Target, a DUF4926 domain-containing protein from Entotheonella (possibly one domain of it): MMQKKPTCYDVVAVLQDVPDQGVKAGWVGTVVEVLDEDIFLVEFADTQGRTLLLPTLSGKKLLVLDALHAELTPV

Starting binder, a nanobody (VHH): QVQLQESGGGLVQPGGSLRLSCAASGSDVSKLTMGWYRQPPGKQREWVATITGRGRTYYADSVKGRFAISRDNAKNTVYLQMNDLKPEDTAVYYCNAMEGEKSSWGQGTQVTVSS

Folding the sequences together gives this model.
């Protein structure tokens, strides 16, 4: 499956642990800034909407959640 | 590897101000995403503020309007100006630098806000 490149405000899922950033696989966050071709600043918030972490993550470890809808929607 | 040295912590009364400094070596701060985290007594570490290589700044809601993160590229240093300090701001403050997925941390500086 071809992975969509993340852009600002995309909702993304973490595909594998990133222990040095304190991030676990399965976490869902929001891209707040594209820092480099493959590096993204991602916000993870609690259930009250407070930001817990603002790490930089590789796009290789991110899945854009809307990509499946875009690829599966008939024209 | 980026090395970080914090300074500027101390004891301050409520309503007071402090400026924390984080001197970086091993890479230019203009190429890093840098920030401040804090660990209050008996609590987990929490995010405070971030400045990106492009100069954009982000703040936790609890500190917006009171804290300001800034950068001096010539001194390779990031600052956290903390105004209107409250007892709940008491914590060890850690500087963080990220380059790609690599993350480096300082040793921390104690800030205590007490009357």
């Amino acid at each position: 499956m071809m992975q969509k490149k993340p852009t600002c405000y995309d909702v993304v899922a973490v595909l594998q642990d990133v222990p040095d950033q304190g991030v676990k696989a399965g976490w869902v966050g929001t891209v707040v800034e594209v820092l480099d071709e493959d590096i993204f600043l991602v916000e993870f918030a609690d259930t009250q909407g407070r930001t817990l972490l603002l790490p930089t993550l590789s796009g290789k470890k991110l899945l854009v959640l809307d990509a499946l809808h875009a690829e599966l929607t008939p024209v | 590897q980026v090395q970080l040295q914090e300074s500027g912590g101390g004891l301050v009364q409520p309503g007071g101000s402090l400026r924390l400094s984080c001197a970086a070596s091993g890479s230019d701060v203009s190429k890093l995403t840098m920030g401040w985290y804090r660990q209050p007594p008996g609590k987990q570490r929490e995010w405070v503020a971030t400045i990106t290589g492009r100069g954009r700044t982000y703040y936790a809601d609890s500190v917006k309007g009171r804290f300001a993160i800034s950068r001096d590229n010539a001194k390779n240093t990031v600052y956290l100006q903390m105004n209107d300090l409250k007892p709940e701001d008491t914590a060890v403050y850690y500087c963080n630098a990220m380059e790609g997925e690599k993350s480096s941390w300082g040793q921390g500086t104690q800030v205590t806000v007490s009357s």

The target's site combines strands bearing Glu33, Leu35, Leu41 and Thr56 to Ser58, a loop from Arg50 to Pro55, helical Asp20 and Gln21, and nearby Lys61. The nanobody meets it with its CDR loops and framework. Numbering is sequential along each chain, not an antibody scheme.

All structures and outcomes here come from computer prediction, not from experiment. Each mutant is built on, and compared with, the best design so far: the template.

## Mutant 1: E101R

What happens when a charge in the binder's CDR3 is reversed?

Result: Predicted affinity falls sharply. Glu101 forms a salt bridge with target Lys61 and hydrogen-bonds to the backbone of target Ser58. With arginine, no reliable binding pose emerges, plausibly because a positive charge cannot replace an acid beside a lysine.

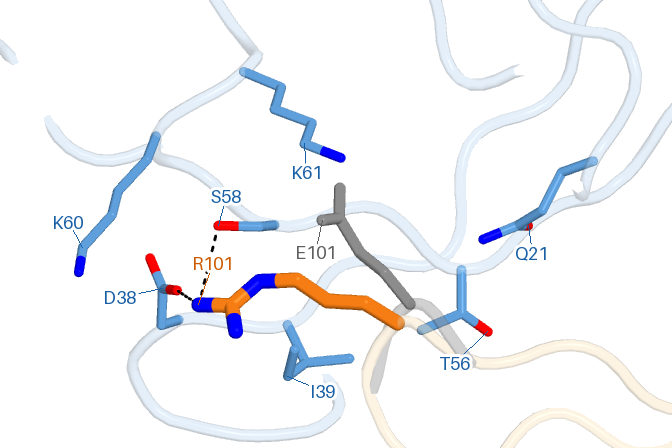
E101R near target Gln21, Ser58 and Lys61, with the old side chain gray, the new one orange and target residues blue. These views use one predicted model apiece and draw its polar contacts as dashes; some don't hold up in repeat predictions, and the text doesn't count them.

## Mutant 2: S103E

Does an acid suit CDR3 position 103?

Result: The mutant scores far below the template. Ser103 only grazes target Asp20 and Gln21, yet glutamate leaves the pose uncertain. Extra bulk is a possible cause, perhaps compounded by repulsion from Asp20.

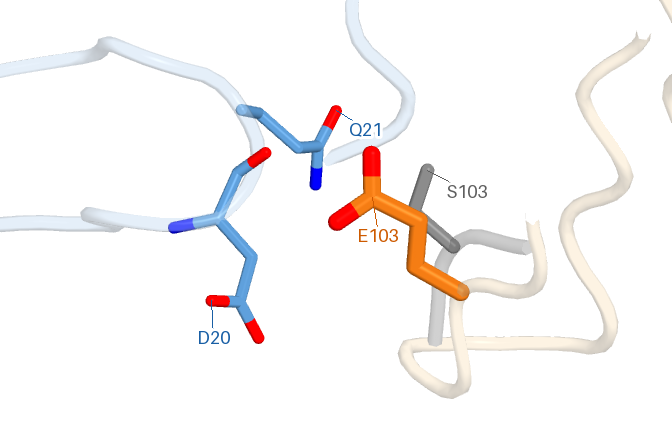
S103E beside target Asp20 and Gln21.

## Mutant 3: M98T

Can a short, polar residue stand in for the CDR3 methionine?

Result: It ranks lower. Met98 lies against target Gln21, Pro55 and Thr56. Threonine offers a hydrogen bond to Thr56 instead, which apparently does not repay the lost packing.

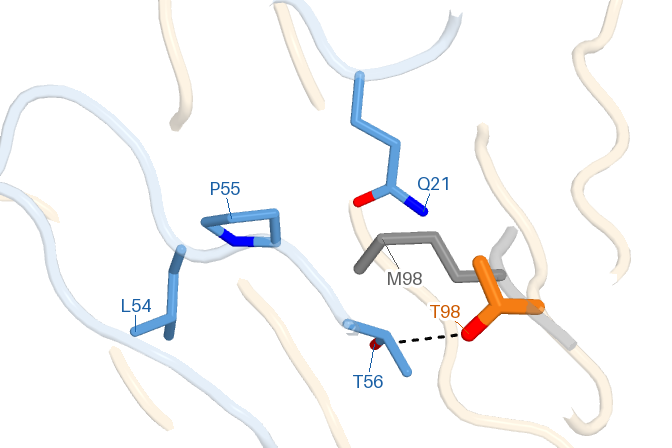
M98T with target Gln21, Pro55 and Thr56.

## Mutant 4: M98V

What about a short, nonpolar residue there?

Result: Predicted affinity falls steeply, and the binder cannot be placed with confidence. Valine has neither methionine's reach nor threonine's hydroxyl, which suggests that hydrophobicity alone is insufficient.

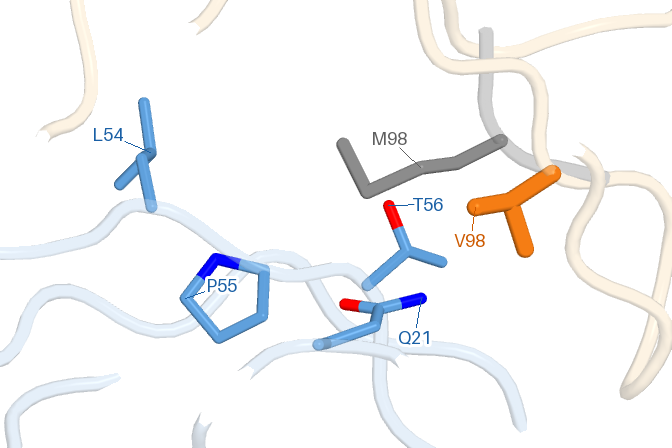
M98V with target Gln21, Pro55 and Thr56.

## Mutant 5: M98R

And a long, charged one?

Result: This mutant scores below the template. Arg98 reaches target Gln21 and Thr56 and hydrogen-bonds to Gln21 and the Leu54 backbone, while binder Asp61 meets target Arg50. But the contact with target Pro55 goes, as it does with threonine, so a long nonpolar chain seems the better fit.

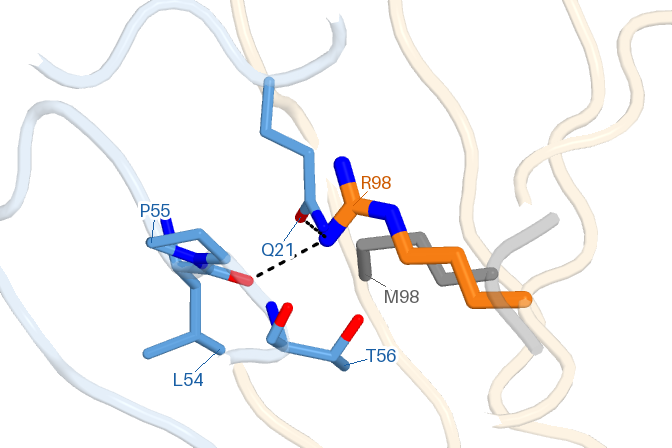
M98R among target Gln21, Leu54, Pro55 and Thr56.

## Mutant 6: E101F

How does an aromatic ring fare at CDR3 position 101?

Result: It ranks much lower. Phenylalanine rests against target Asp38 and Ser58, giving up the salt bridge to Lys61 and the hydrogen bonds to Gln21 and Ser58. Those polar links probably help anchor the loop.

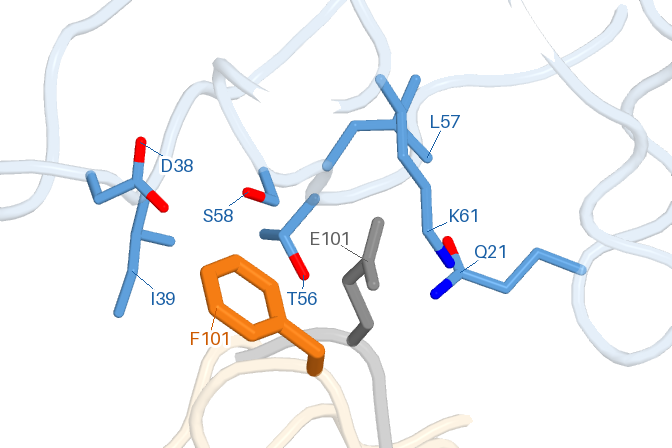
E101F near target Asp38, Ser58 and Lys61.

## Mutant 7: T33N

What does swapping threonine for asparagine do in CDR1?

Result: Predicted affinity falls a long way. Binder Thr33 touches target Thr56, whereas asparagine touches target Leu35 instead. Binder Gly100 also loses its backbone hydrogen bond to Thr56, and binder Thr50 leaves target Leu54. A looser hold on Thr56 may be the cost.

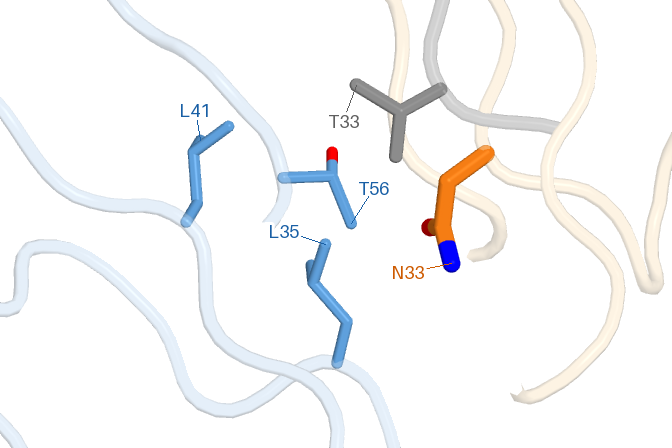
T33N with target Leu35, Leu41 and Thr56.

## Mutant 8: R54L

Does it matter if CDR2 position 54 turns nonpolar?

Result: The ranking is essentially unchanged, and the template stays. Arg54 merely brushes target Glu33, and leucine brushes Glu33 and Val34, so there seems little to gain or lose.

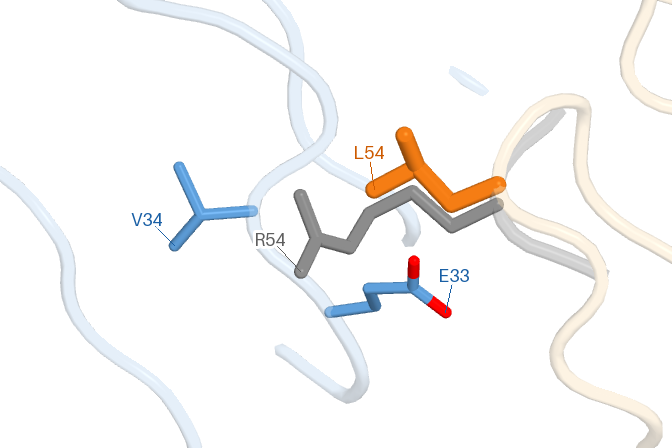
R54L near target Glu33 and Val34.

## Mutant 9: Y58M

What if the CDR2 tyrosine gives way to a flexible methionine?

Result: Predicted affinity rises, and Y58M enters the template. Tyr58 contacts target Val32, Leu41 and Leu54 and hydrogen-bonds to Glu33; methionine keeps only Leu41. Binder Thr50 and Thr52 also lose packing, on target Leu54 and Glu33 respectively.

The gains lie elsewhere. Binder Arg56 forms a salt bridge with target Glu33, binder Gln44 meets target Leu52, and binder Trp47 pairs backbone to backbone with target Thr51. The slimmer side chain may let the framework settle against the target loop.

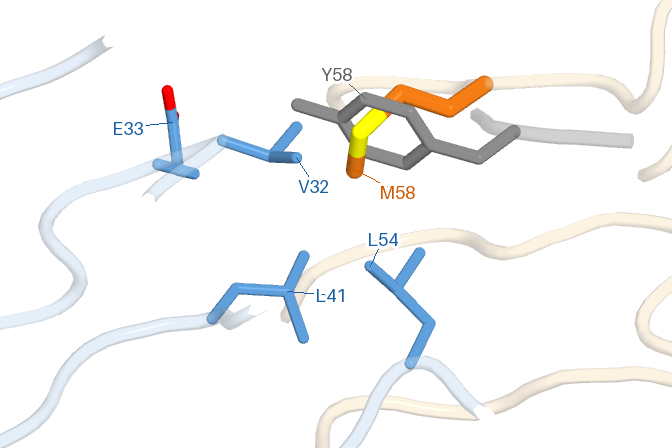
Y58M among target Val32, Glu33, Leu41 and Leu54.

## Mutant 10: G100L

Is there room for a side chain on the CDR3 glycine?

Result: The mutant ranks lower. The backbone hydrogen bond to target Thr56 survives, but leucine adds no steady contact. Salt bridges from binder Glu46 to target Arg50 and binder Lys102 to target Asp20 disappear. Glycine's flexibility may help the loop sit properly.

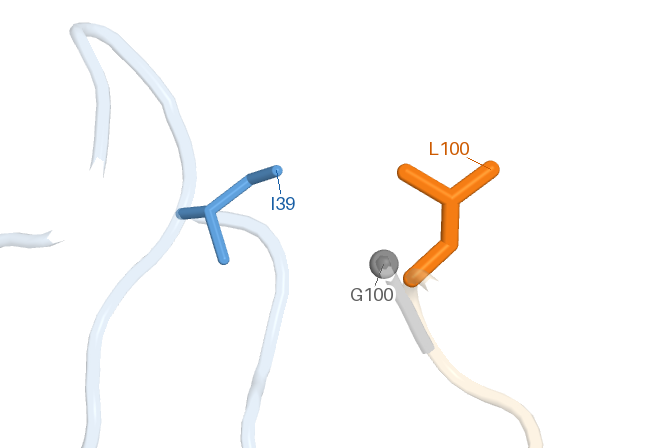
G100L near target Ile39.

## Mutant 11: R56I

What follows from putting isoleucine at CDR2 position 56?

Result: It scores level with the template and is not kept. Arginine's salt bridge to target Glu33 becomes a glancing touch, so that bridge appears dispensable and is unlikely to explain the benefit of Y58M.

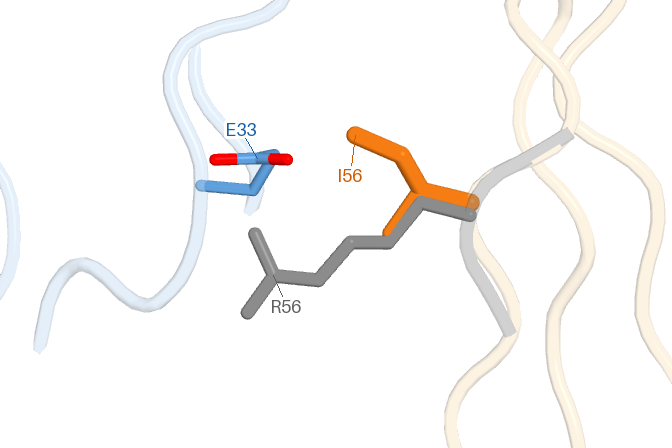
R56I beside target Glu33.

## Mutant 12: T33P

How does proline do at CDR1 position 33?

Result: Predicted affinity falls heavily. Like asparagine, proline trades target Thr56 for Leu35. Binder Thr50 regains target Leu54, but the framework's links from Glu46 to target Arg50 and Trp47 to the target Thr51 backbone break, and binder Met98 leaves target Gln21. Again, losing Thr56 may unsettle the wider interface.

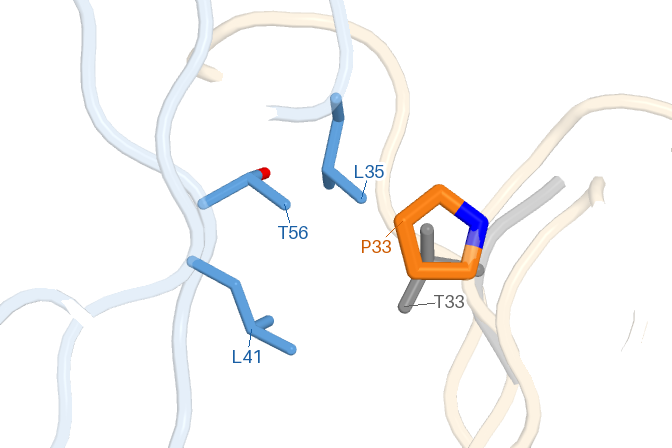
T33P with target Leu35, Leu41 and Thr56.

## Mutant 13: R56N

What about a neutral amide at position 56 of CDR2?

Result: The ranking holds steady, and the template is retained. Asparagine lies against target Glu33 with a hydrogen bond in place of the salt bridge. Charged, polar and nonpolar residues all seem acceptable here.

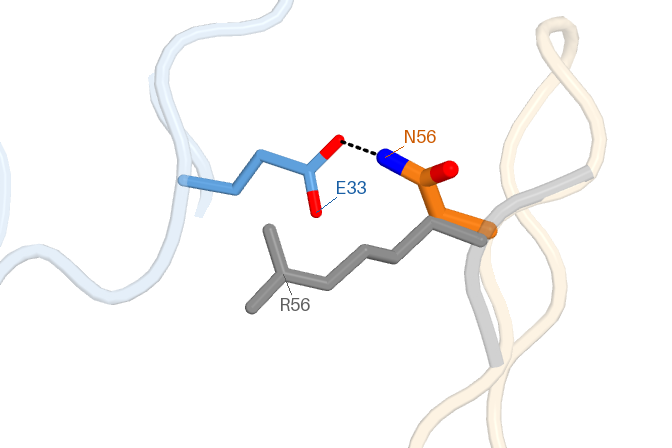
R56N beside target Glu33.

## Mutant 14: E101L

Can leucine take over from the CDR3 glutamate?

Result: It scores below the template. Leucine keeps the backbone hydrogen bond to target Gln21 and packs along Ile39 and Thr56 to Ser58, but cannot bond to Lys61 or the Ser58 backbone. Binder Thr33, Met98 and Lys102 lose contacts too, while Arg56 and Met58 gain some. All replacements tried here remove the carboxylate, the likeliest reason for their losses.

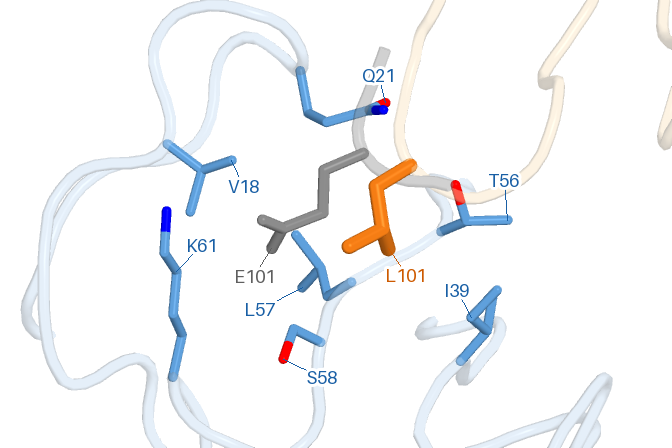
E101L with target Gln21, Ile39, Ser58 and Lys61.

## Mutant 15: R54K

Does it matter which basic residue occupies CDR2 position 54?

Result: Predicted affinity hardly moves, so arginine stays. In this template Arg54 just skims target Leu35, and lysine finds no lasting partner, as befits a position on the rim.

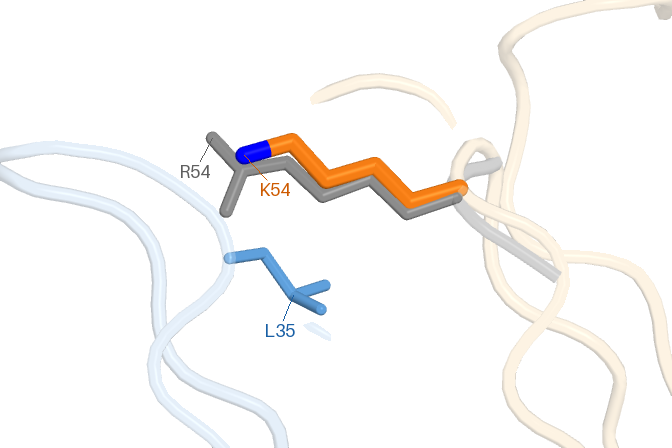
R54K near target Leu35.

## Mutant 16: S103T

What does an added methyl group do at CDR3 position 103?

Result: The mutant ranks lower. Ser103 now rests on target Gln21, whereas threonine only grazes it and Asp20. Binder Met98 loses target Gln21 and binder Lys102 its bridge to target Asp20, though binder Arg56 gains a hydrogen bond to the target Val32 backbone. Even slight bulk may push CDR3 off the helix.

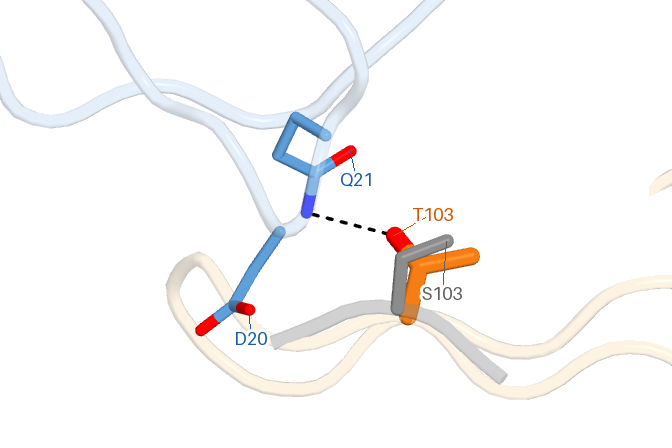
S103T beside target Asp20 and Gln21.

## Mutant 17: T33H

How does histidine fare at CDR1 position 33?

Result: It scores above the template, and T33H is carried forward with Y58M. The ring keeps threonine's contact with target Thr56 and adds Leu35, whereas asparagine and proline exchange one for the other. Spanning the gap is probably the advantage. The bridge from binder Lys102 to target Asp20 is lost, so it appears inessential.

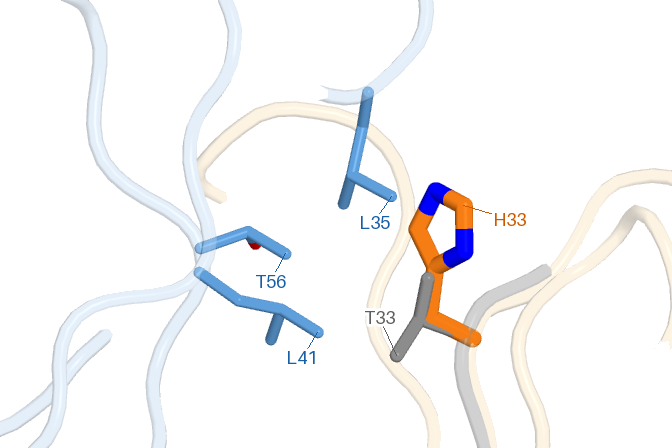
T33H with target Leu35, Leu41 and Thr56.

## Mutant 18: S103Y

What happens with a large aromatic residue at CDR3 position 103?

Result: Predicted affinity falls sharply. Where serine touches target Gln21, tyrosine also reaches Val18, Asp20 and the Thr56 backbone, but the whole binder shifts. Binder Tyr37, Met98 and Glu101 find new partners, while Tyr37 and Gln44 let go of the target loop from Leu52 to Leu54. The local gains seem to cost the framework its seat.

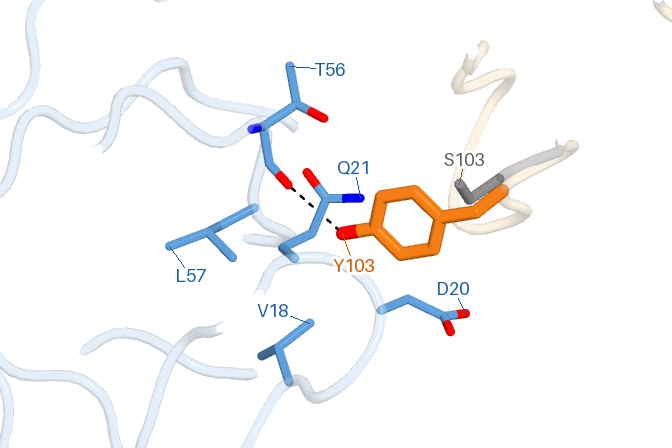
S103Y with target Val18, Asp20, Gln21 and Thr56, the old binder laid onto the new pose.

## What the target wants

The best design, T33H/Y58M, ranks far higher than the start and has a confidently predicted interface: QVQLQESGGGLVQPGGSLRLSCAASGSDVSKLHMGWYRQPPGKQREWVATITGRGRTMYADSVKGRFAISRDNAKNTVYLQMNDLKPEDTAVYYCNAMEGEKSSWGQGTQVTVSS

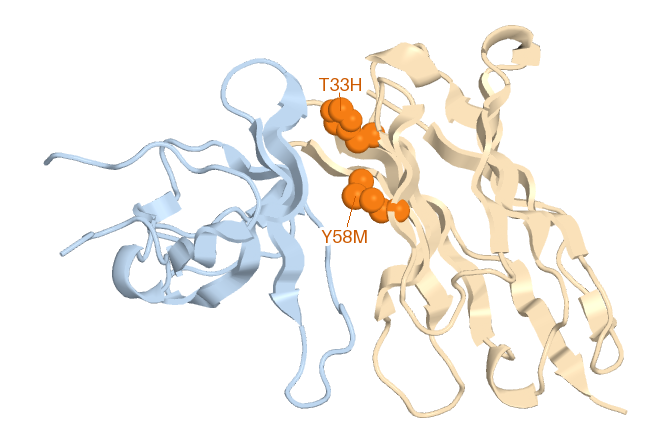
The final complex, target pale blue and binder pale orange, with side chains that differ from the start as orange spheres.

The predictions favor a CDR3 with glutamate at 101 facing target Lys61 and Ser58, methionine at 98 across target Gln21, Pro55 and Thr56, glycine at 100 and a small serine at 103. In CDR1, they favor histidine at 33, spanning target Leu35 and Thr56. In CDR2, flexible methionine at 58, against target Leu41, is preferred to tyrosine, while positions 54 and 56 tolerate every replacement tried. Framework residues Tyr37, Gln44, Glu46 and Trp47 hold the target loop from Arg50 to Leu54, though none is tested directly.

By the same predictions, a binder should avoid losing the acid at 101, shortening or charging 98, enlarging 100 or 103, or placing a residue at 33 that lets go of target Thr56.